Target, an endonuclease domain-containing protein from Saprospirales: MTKSEACMWKYLLSRRQMKGYQFRRQRPIGSYIVDFVCLPLKLIIEVDGLTHESEDACRRDKKRDKRLSDMGFTTLRFSSWEVLNKIDDVSIIIGDWITSNALVPPPGPRQRGRS

Starting nanobody: QVQLQESGGGLVAAGGSLRLSCAASGNGFSDKALGWYRQAPGKERELVASIDEDGDADYADSVKGRFTISRDNAKNTVYLAMASLKPEDTAVYYCAAGQEYVDPITLRFVLRADYWGQGTQVTVSS

Predicted starting complex, target first:
């Protein structure tokens, strides 16, 4: 896991911090391994490294996003630089997408009291 | 390679509780999703509960609210706390480790179990 992926996880997505939704990281879906996924939202979040700066990487990303879209997923994609330098803006973008697009409320509180 | 050994099975009265433990040896325990499967006589082995590398758990509908899976990476151990046991819970329980993935047809998390324990018998008397 890259530094930027670790930052995304720690500061935005883990422990239901993003509006109460539970994300999973590094999950195969079909032939793809996605950085982060929230199944109730059908939301994928990707953090692009330096290898995504070429035309070939951009074309592969579009093909991947289209195939995942055919399964019902939406992909939000951020650069490593944005995550490392603009984490508050990234948080707002993800949060606004959830507010505008969630058709299912977050699951009720997790089972608690078993510390 | 991961080696798994279950313990804690036994005979218990209906309504009772048991706690299964599964100790792992070898490398890479903390990177794996873990699960408990069970197999009753004449039935297929079924996934009962799973827990991912970050501690997020999923349960079969038949045990939700009664069973709790947990993991302790410092001790390389996964647990299954079983409460409100029913005769239908009688089975051999197997610990498993592997990779969690999303089934592209059902859109659910599924465990691909690469490693298995030997199993421990749980018998719930009526």
């Amino acid at each position: 896991m890259t530094k930027s992926e670790a930052c995304m996880w720690k500061y935005l997505l883990s422990r239901r911090q993003m509006k109460g939704y539970q994300f999973r990281r590094q999950r195969p879906i079909g032939s793809y391994i996605v950085d982060f996924v929230c199944l109730p939202l059908k939301l994928i979040i990707e953090v692009d490294g330096l290898t995504h700066e070429s035309e070939d990487a951009c074309r592969r990303d579009k093909k991947r996003d289209k195939r995942l879209s055919d399964m019902g997923f939406t992909t939000l994609r951020f650069s490593s630089w944005e995550v490392l330098n603009k984490i508050d803006d990234v948080s707002i973008i993800i949060g606004d997408w959830i507010t505008s697009n969630a058709l299912v409320p977050p699951p009720g509180p997790r089972q608690r009291g078993r510390s | 390679q991961v080696q798994l050994q279950e313990s804690g099975g036994g005979l218990v009265a209906a309504g009772g509780s048991l706690r299964l433990s599964c100790a792992a040896s070898g490398n890479g325990f903390s990177d794996k999703a873990l699960g408990w499967y069970r197999q009753a006589p004449g039935k297929e082995r079924e996934l009962v509960a799973s827990i991912d590398e970050d501690g997020d758990a999923d349960y079969a509908d038949s045990v939700k609210g009664r069973f709790t899976i947990s993991r302790d990476n410092a001790k390389n151990t996964v647990y299954l706390a079983m409460a409100s046991l029913k005769p239908e819970d009688t089975a051999v329980y197997y610990c498993a480790a592997g990779q969690e993935y999303v089934d592209p047809i059902t859109l659910r998390f599924v465990l691909r179990a690469d490693y298995w324990g030997q199993g421990t018998q749980v018998t719930v008397s009526s």

The site has a basic patch, target R24, R25 and R27, faced by acidic residues from the nanobody's CDR2 and CDR3. Beside it, CDR3 covers a more hydrophobic surface formed by target P28, I29, L39, M71 and F73. All structures and binding changes here are computational predictions, not observations. The starting nanobody is our initial working design.

We begin with D54→W and D56→Q. Binder D54 rests on target W9 and pairs with R25, while D56 hydrogen-bonds to target Q22 and pairs with R110. Predicted binding is greatly reduced. No reliable pose emerges, plausibly because both salt bridges lose their acid.

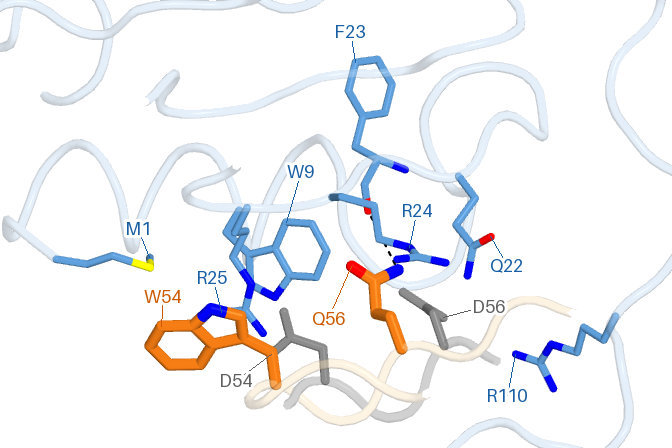
D54→W and D56→Q near target W9, Q22, R25 and R110, with old side chains gray, new ones orange and target residues blue. In every panel, a dashed line is a polar contact in that particular model; the text counts only contacts that most of the models share.

Next, A57→T changes a residue with no steady contact, and E100→F replaces a glutamate bridging target R24 and R27. This design ranks far lower. Its placement is uncertain, but I suspect the ring cannot replace the charge between those arginines.

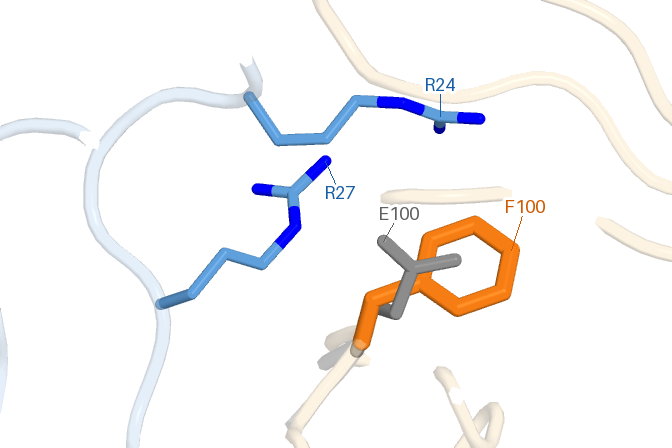
E100→F beside target R24 and R27.

D54→L and Y101→S alter the aspartate at target W9 and R25 and the tyrosine lying on target P28. The modelled interaction gets much weaker. There is no trustworthy complex to inspect; lost charge and lost packing could both contribute.

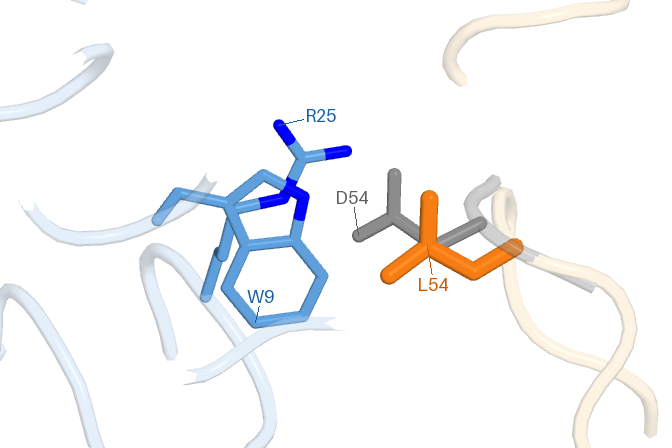
D54→L beside target W9 and R25.

E100→Y replaces the acid at target R24 and R27, while P104→N removes a proline touching target G30 and M71. The predicted effect is strongly negative, with no dependable pose. Tyrosine cannot form the salt bridges, and losing proline may loosen the loop.

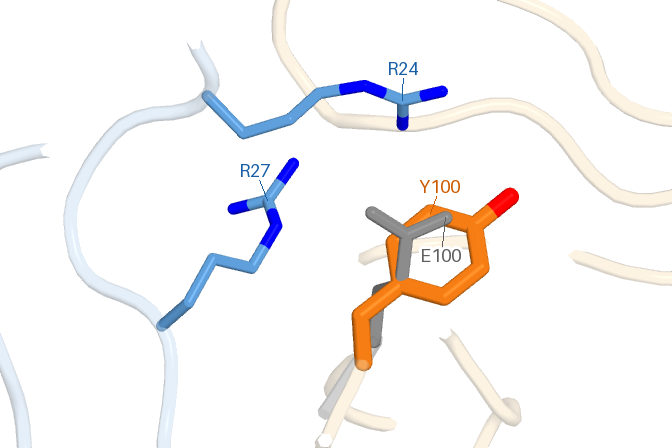
E100→Y facing target R24 and R27.

D52→E and E100→K change two partners of target R24 and R27. They come with V102→L, where valine touches target I29 and L39 and shares a backbone hydrogen bond with P28. The combination is predicted to weaken binding greatly. The pose is unresolved, though a lysine facing arginines suggests repulsion.

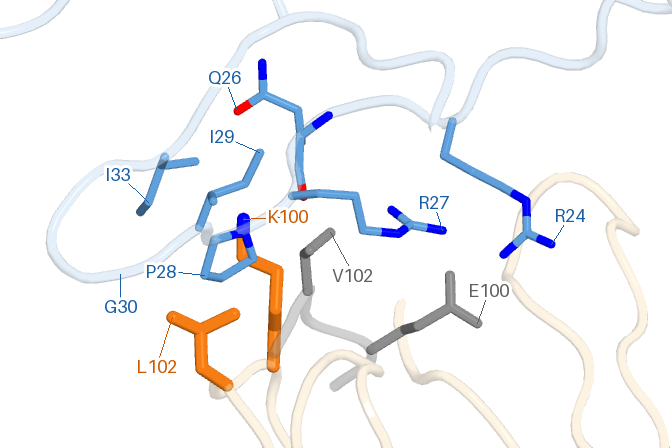
E100→K and V102→L near target R24, R27, P28 and I29.

In CDR3, L107→M changes a leucine against target F73, and F109→Y a ring against target R24, R27, V37 and L39. Predicted binding is improved, and this becomes the working design. In a shifted pose, M107 reaches target K42 as well as F73. Y109 keeps target R24 and L39, gives up the other contacts and hydrogen-bonds to the L39 backbone. Binder P104 gains target I29, while binder Q99 leaves target P28. The new hydrogen bond is an attractive explanation, since it adds an anchor while preserving the ring, but neither mutation is tested alone.

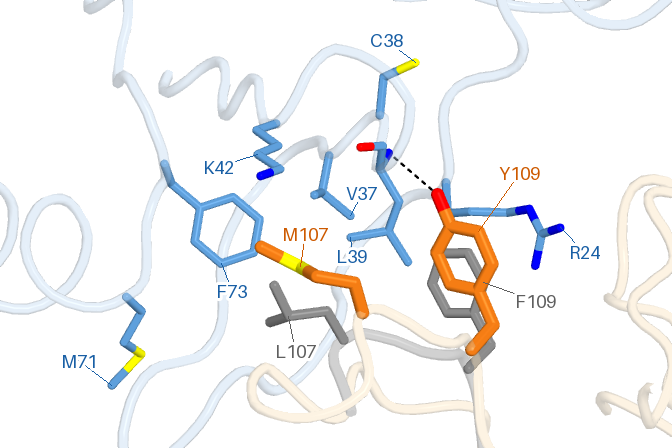
L107→M and F109→Y near target R24, L39, K42 and F73.

V102→W and P104→Y put aromatics where valine meets target P28, I29 and L39 and proline meets target I29 and M71. The design ranks far lower and cannot be placed reliably. The rings are probably too bulky for this close-fitting stretch.

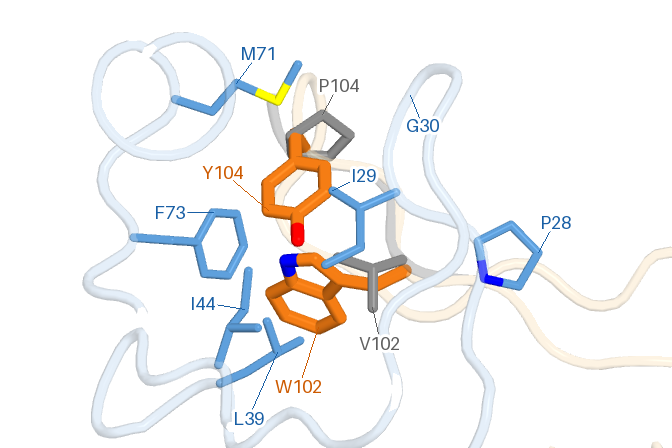
V102→W and P104→Y near target P28, I29, L39 and M71.

D52→Y removes an acid paired with target R24 and R27, and Y109→E replaces the tyrosine on target R24 and L39. The modelled interaction gets much weaker. Y52 merely leans on target R24; E109 pairs with both arginines but loses L39. As the pose shifts, binder D54 leaves target W9 and R25 for Q22 and R24. The new salt bridges apparently cannot repay those losses.

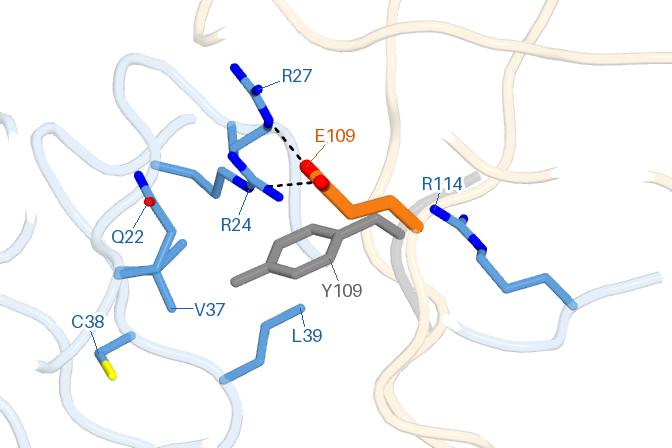
Y109→E among target R24, R27, V37 and L39.

Another design combines D52→T, at target R24 and R27, with Y101→H, on target P28, and R108→P, which only grazes target L39. Predicted binding is sharply reduced. T52 touches target R24 without salt bridges, and the other two retain their contacts. The lost charge may matter, or proline may strain CDR3 in a way the contacts do not show.

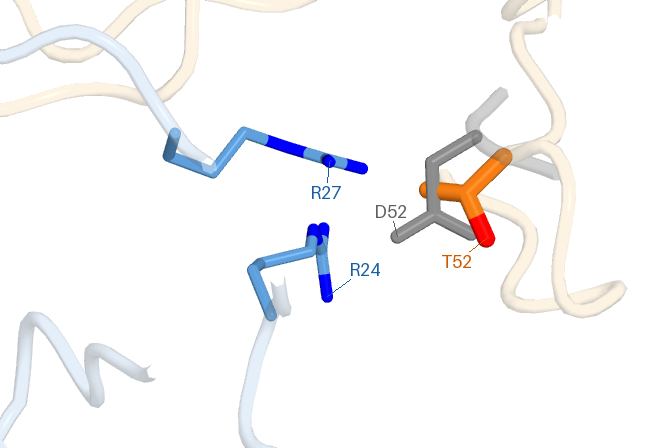
D52→T beside target R24 and R27.

G55→R changes a glycine without steady contacts, and Y101→V shrinks the side chain on target P28. Predicted binding is essentially unchanged, so the working design stays. R55 finds no lasting partner, V101 still meets target P28, and binder Q99 joins it there. Position 101 seems not to require a ring.

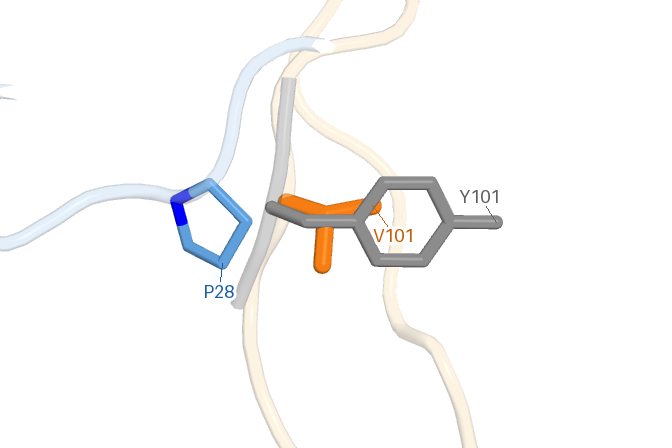
Y101→V against target P28.

E53→G and D54→K remove acids paired with target R27 and R25 respectively, while Y109→E replaces the tyrosine bonded to target L39. The predicted effect is strongly negative. No pose is convincing, perhaps because CDR2 loses its charge complementarity just as CDR3 loses an anchor.

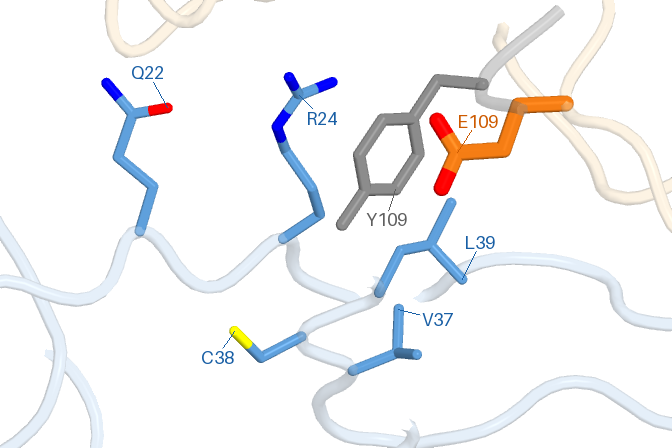
Y109→E near target R24, V37 and L39.

V102→Q and Y109→D replace two residues that both lie against target L39. The design ranks far lower, with no well-defined complex. An amide and a short acid probably cover this hydrophobic surface poorly.

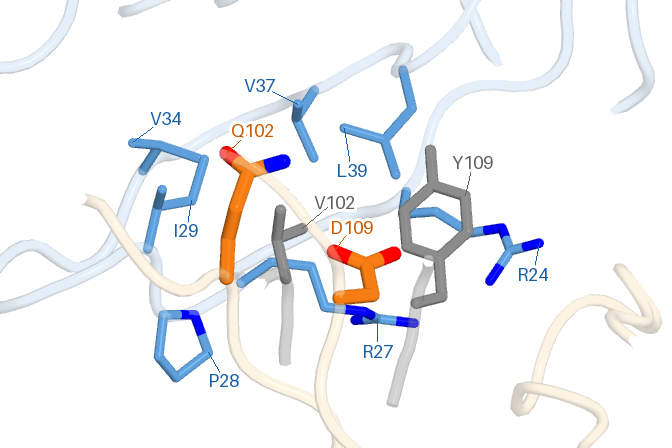
V102→Q and Y109→D near target R24, P28, I29 and L39.

D54→L, at target W9 and R25, now accompanies A57→T, which brushes target R24, and P104→V, at target I29 and M71. Together they are predicted to weaken binding greatly. The pose moves: L54 touches target R25 without a salt bridge, T57 has no steady partner, and V104 only skims the surface. Both lost charge and looser packing are plausible causes.

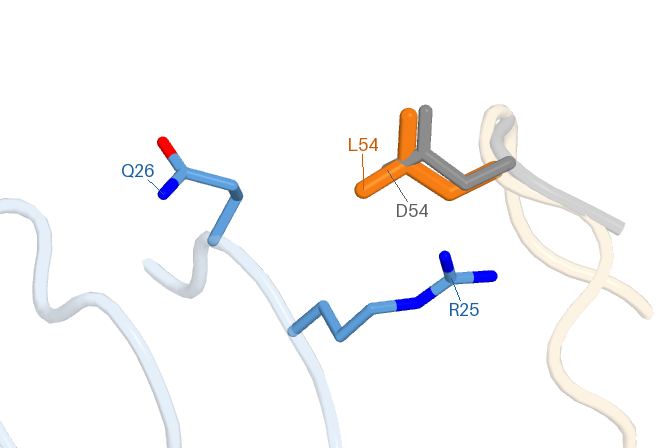
D54→L near target R25 and Q26.

D56→E lengthens an acid that hydrogen-bonds to target Q22 and touches R24; A57→V enlarges the alanine brushing target R24. The design ranks about level and is not kept. Despite a shifted pose, E56 holds the same contacts, while V57 reaches target R110, apparently to little net benefit.

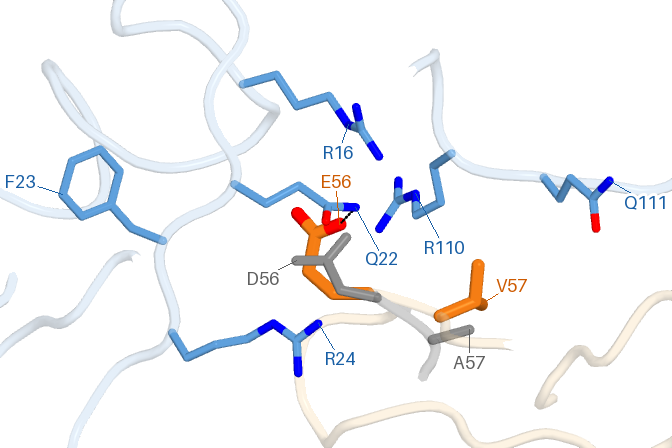
D56→E and A57→V near target Q22, R24 and R110.

D52→T and D56→L remove the acids contacting target R24 and R27, and target Q22 and R24, respectively. With them, M107→L restores leucine at target K42 and F73. The modelled interaction gets stronger, and the working design takes all three mutations. T52 rests on target R24, L56 covers target Q22 and R24, L107 keeps methionine's partners, and binder Q99 regains target P28. Leucine may suit the aliphatic stems of glutamine and arginine well enough to offset the lost polar bonds, though no mutation is isolated. The earlier drop with D52→T may therefore owe more to its companions.

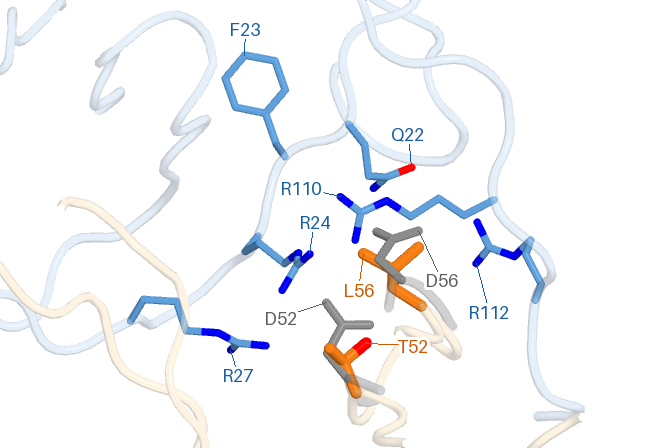
D52→T and D56→L near target Q22, R24 and R27.

A57→M, E100→S and Y101→F change, in order, a glancing contact with target R110, the bridges to target R24 and R27, and the packing on target P28. Predicted binding is greatly reduced, and the pose is uncertain. Since positions 57 and 101 have tolerated other changes, losing E100 is the likeliest cause.

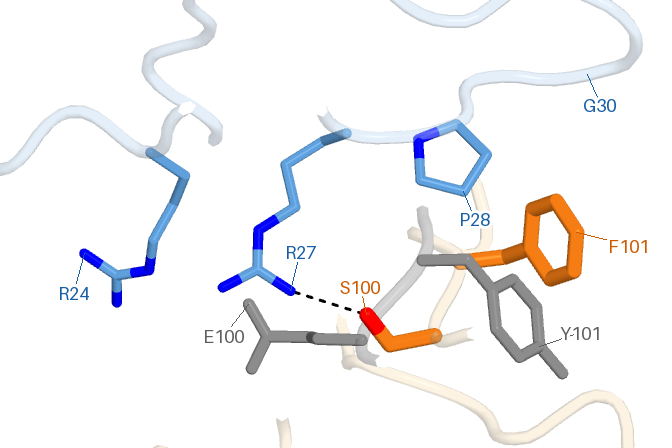
E100→S and Y101→F near target R24, R27 and P28.

I51→L alters a residue with no steady contact, D54→N the acid at target W9 and R25, and E100→P the acid at target R24 and R27. This design ranks far lower. It has no reliable pose, plausibly because all three arginines lose a charge partner; proline may also distort the loop.

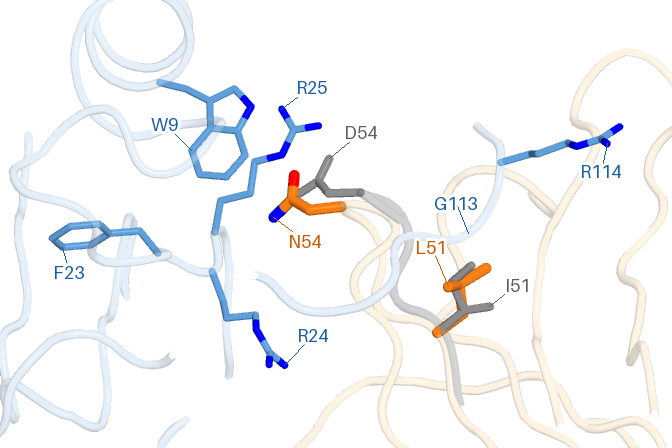
I51→L and D54→N near target W9, R24 and R25.

E53→Y replaces a glutamate paired with target R27, and A57→H the alanine grazing target R110. The predicted effect is strongly negative. Y53 makes no steady contact, H57 only brushes target R24 and Q111, and binder D54 slips off target W9. A salt bridge seems to be surrendered for very little.

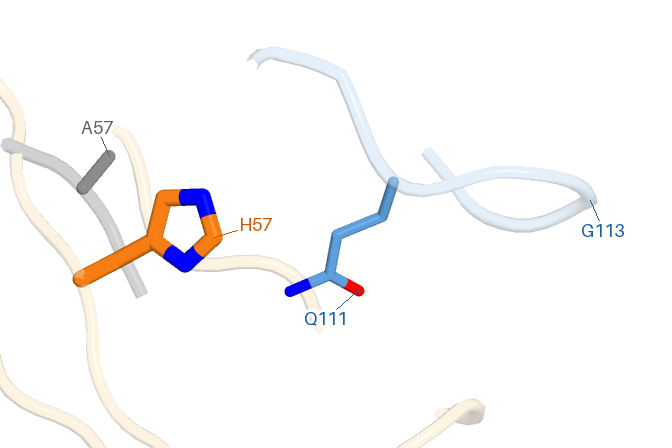
A57→H near target Q111 and G113.

The best design overall carries D52→T, D56→L and F109→Y. It ranks far higher than the start, and its interface is confidently modelled.

Final nanobody: QVQLQESGGGLVAAGGSLRLSCAASGNGFSDKALGWYRQAPGKERELVASITEDGLADYADSVKGRFTISRDNAKNTVYLAMASLKPEDTAVYYCAAGQEYVDPITLRYVLRADYWGQGTQVTVSS

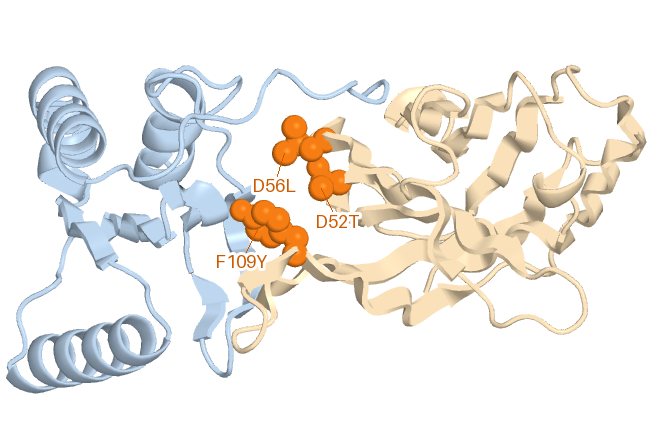
The whole final complex, with the target pale blue, the binder pale orange and side chains that differ from the start as orange spheres.

Against this target, the predictions favor acids at three binder positions: E53 for target R27, D54 for target R25 beside W9, and E100 for target R24 and R27. Every design replacing one of them ranks far lower, although always with other mutations present. Not every acid is needed, however: binder T52 and L56 do well together, packing around target Q22 and R24.

Over the hydrophobic surface, the predictions favor compact V102 and P104 against target I29, L39 and M71, leucine or methionine at 107 against target K42 and F73, and tyrosine at 109 to pack on target L39 and bond to its backbone. Binder positions 55, 57 and 101 appear to allow some variation. They argue against neutralizing or reversing the three key acids, crowding 102 and 104 with aromatics, or trading the ring at 109 for an acid.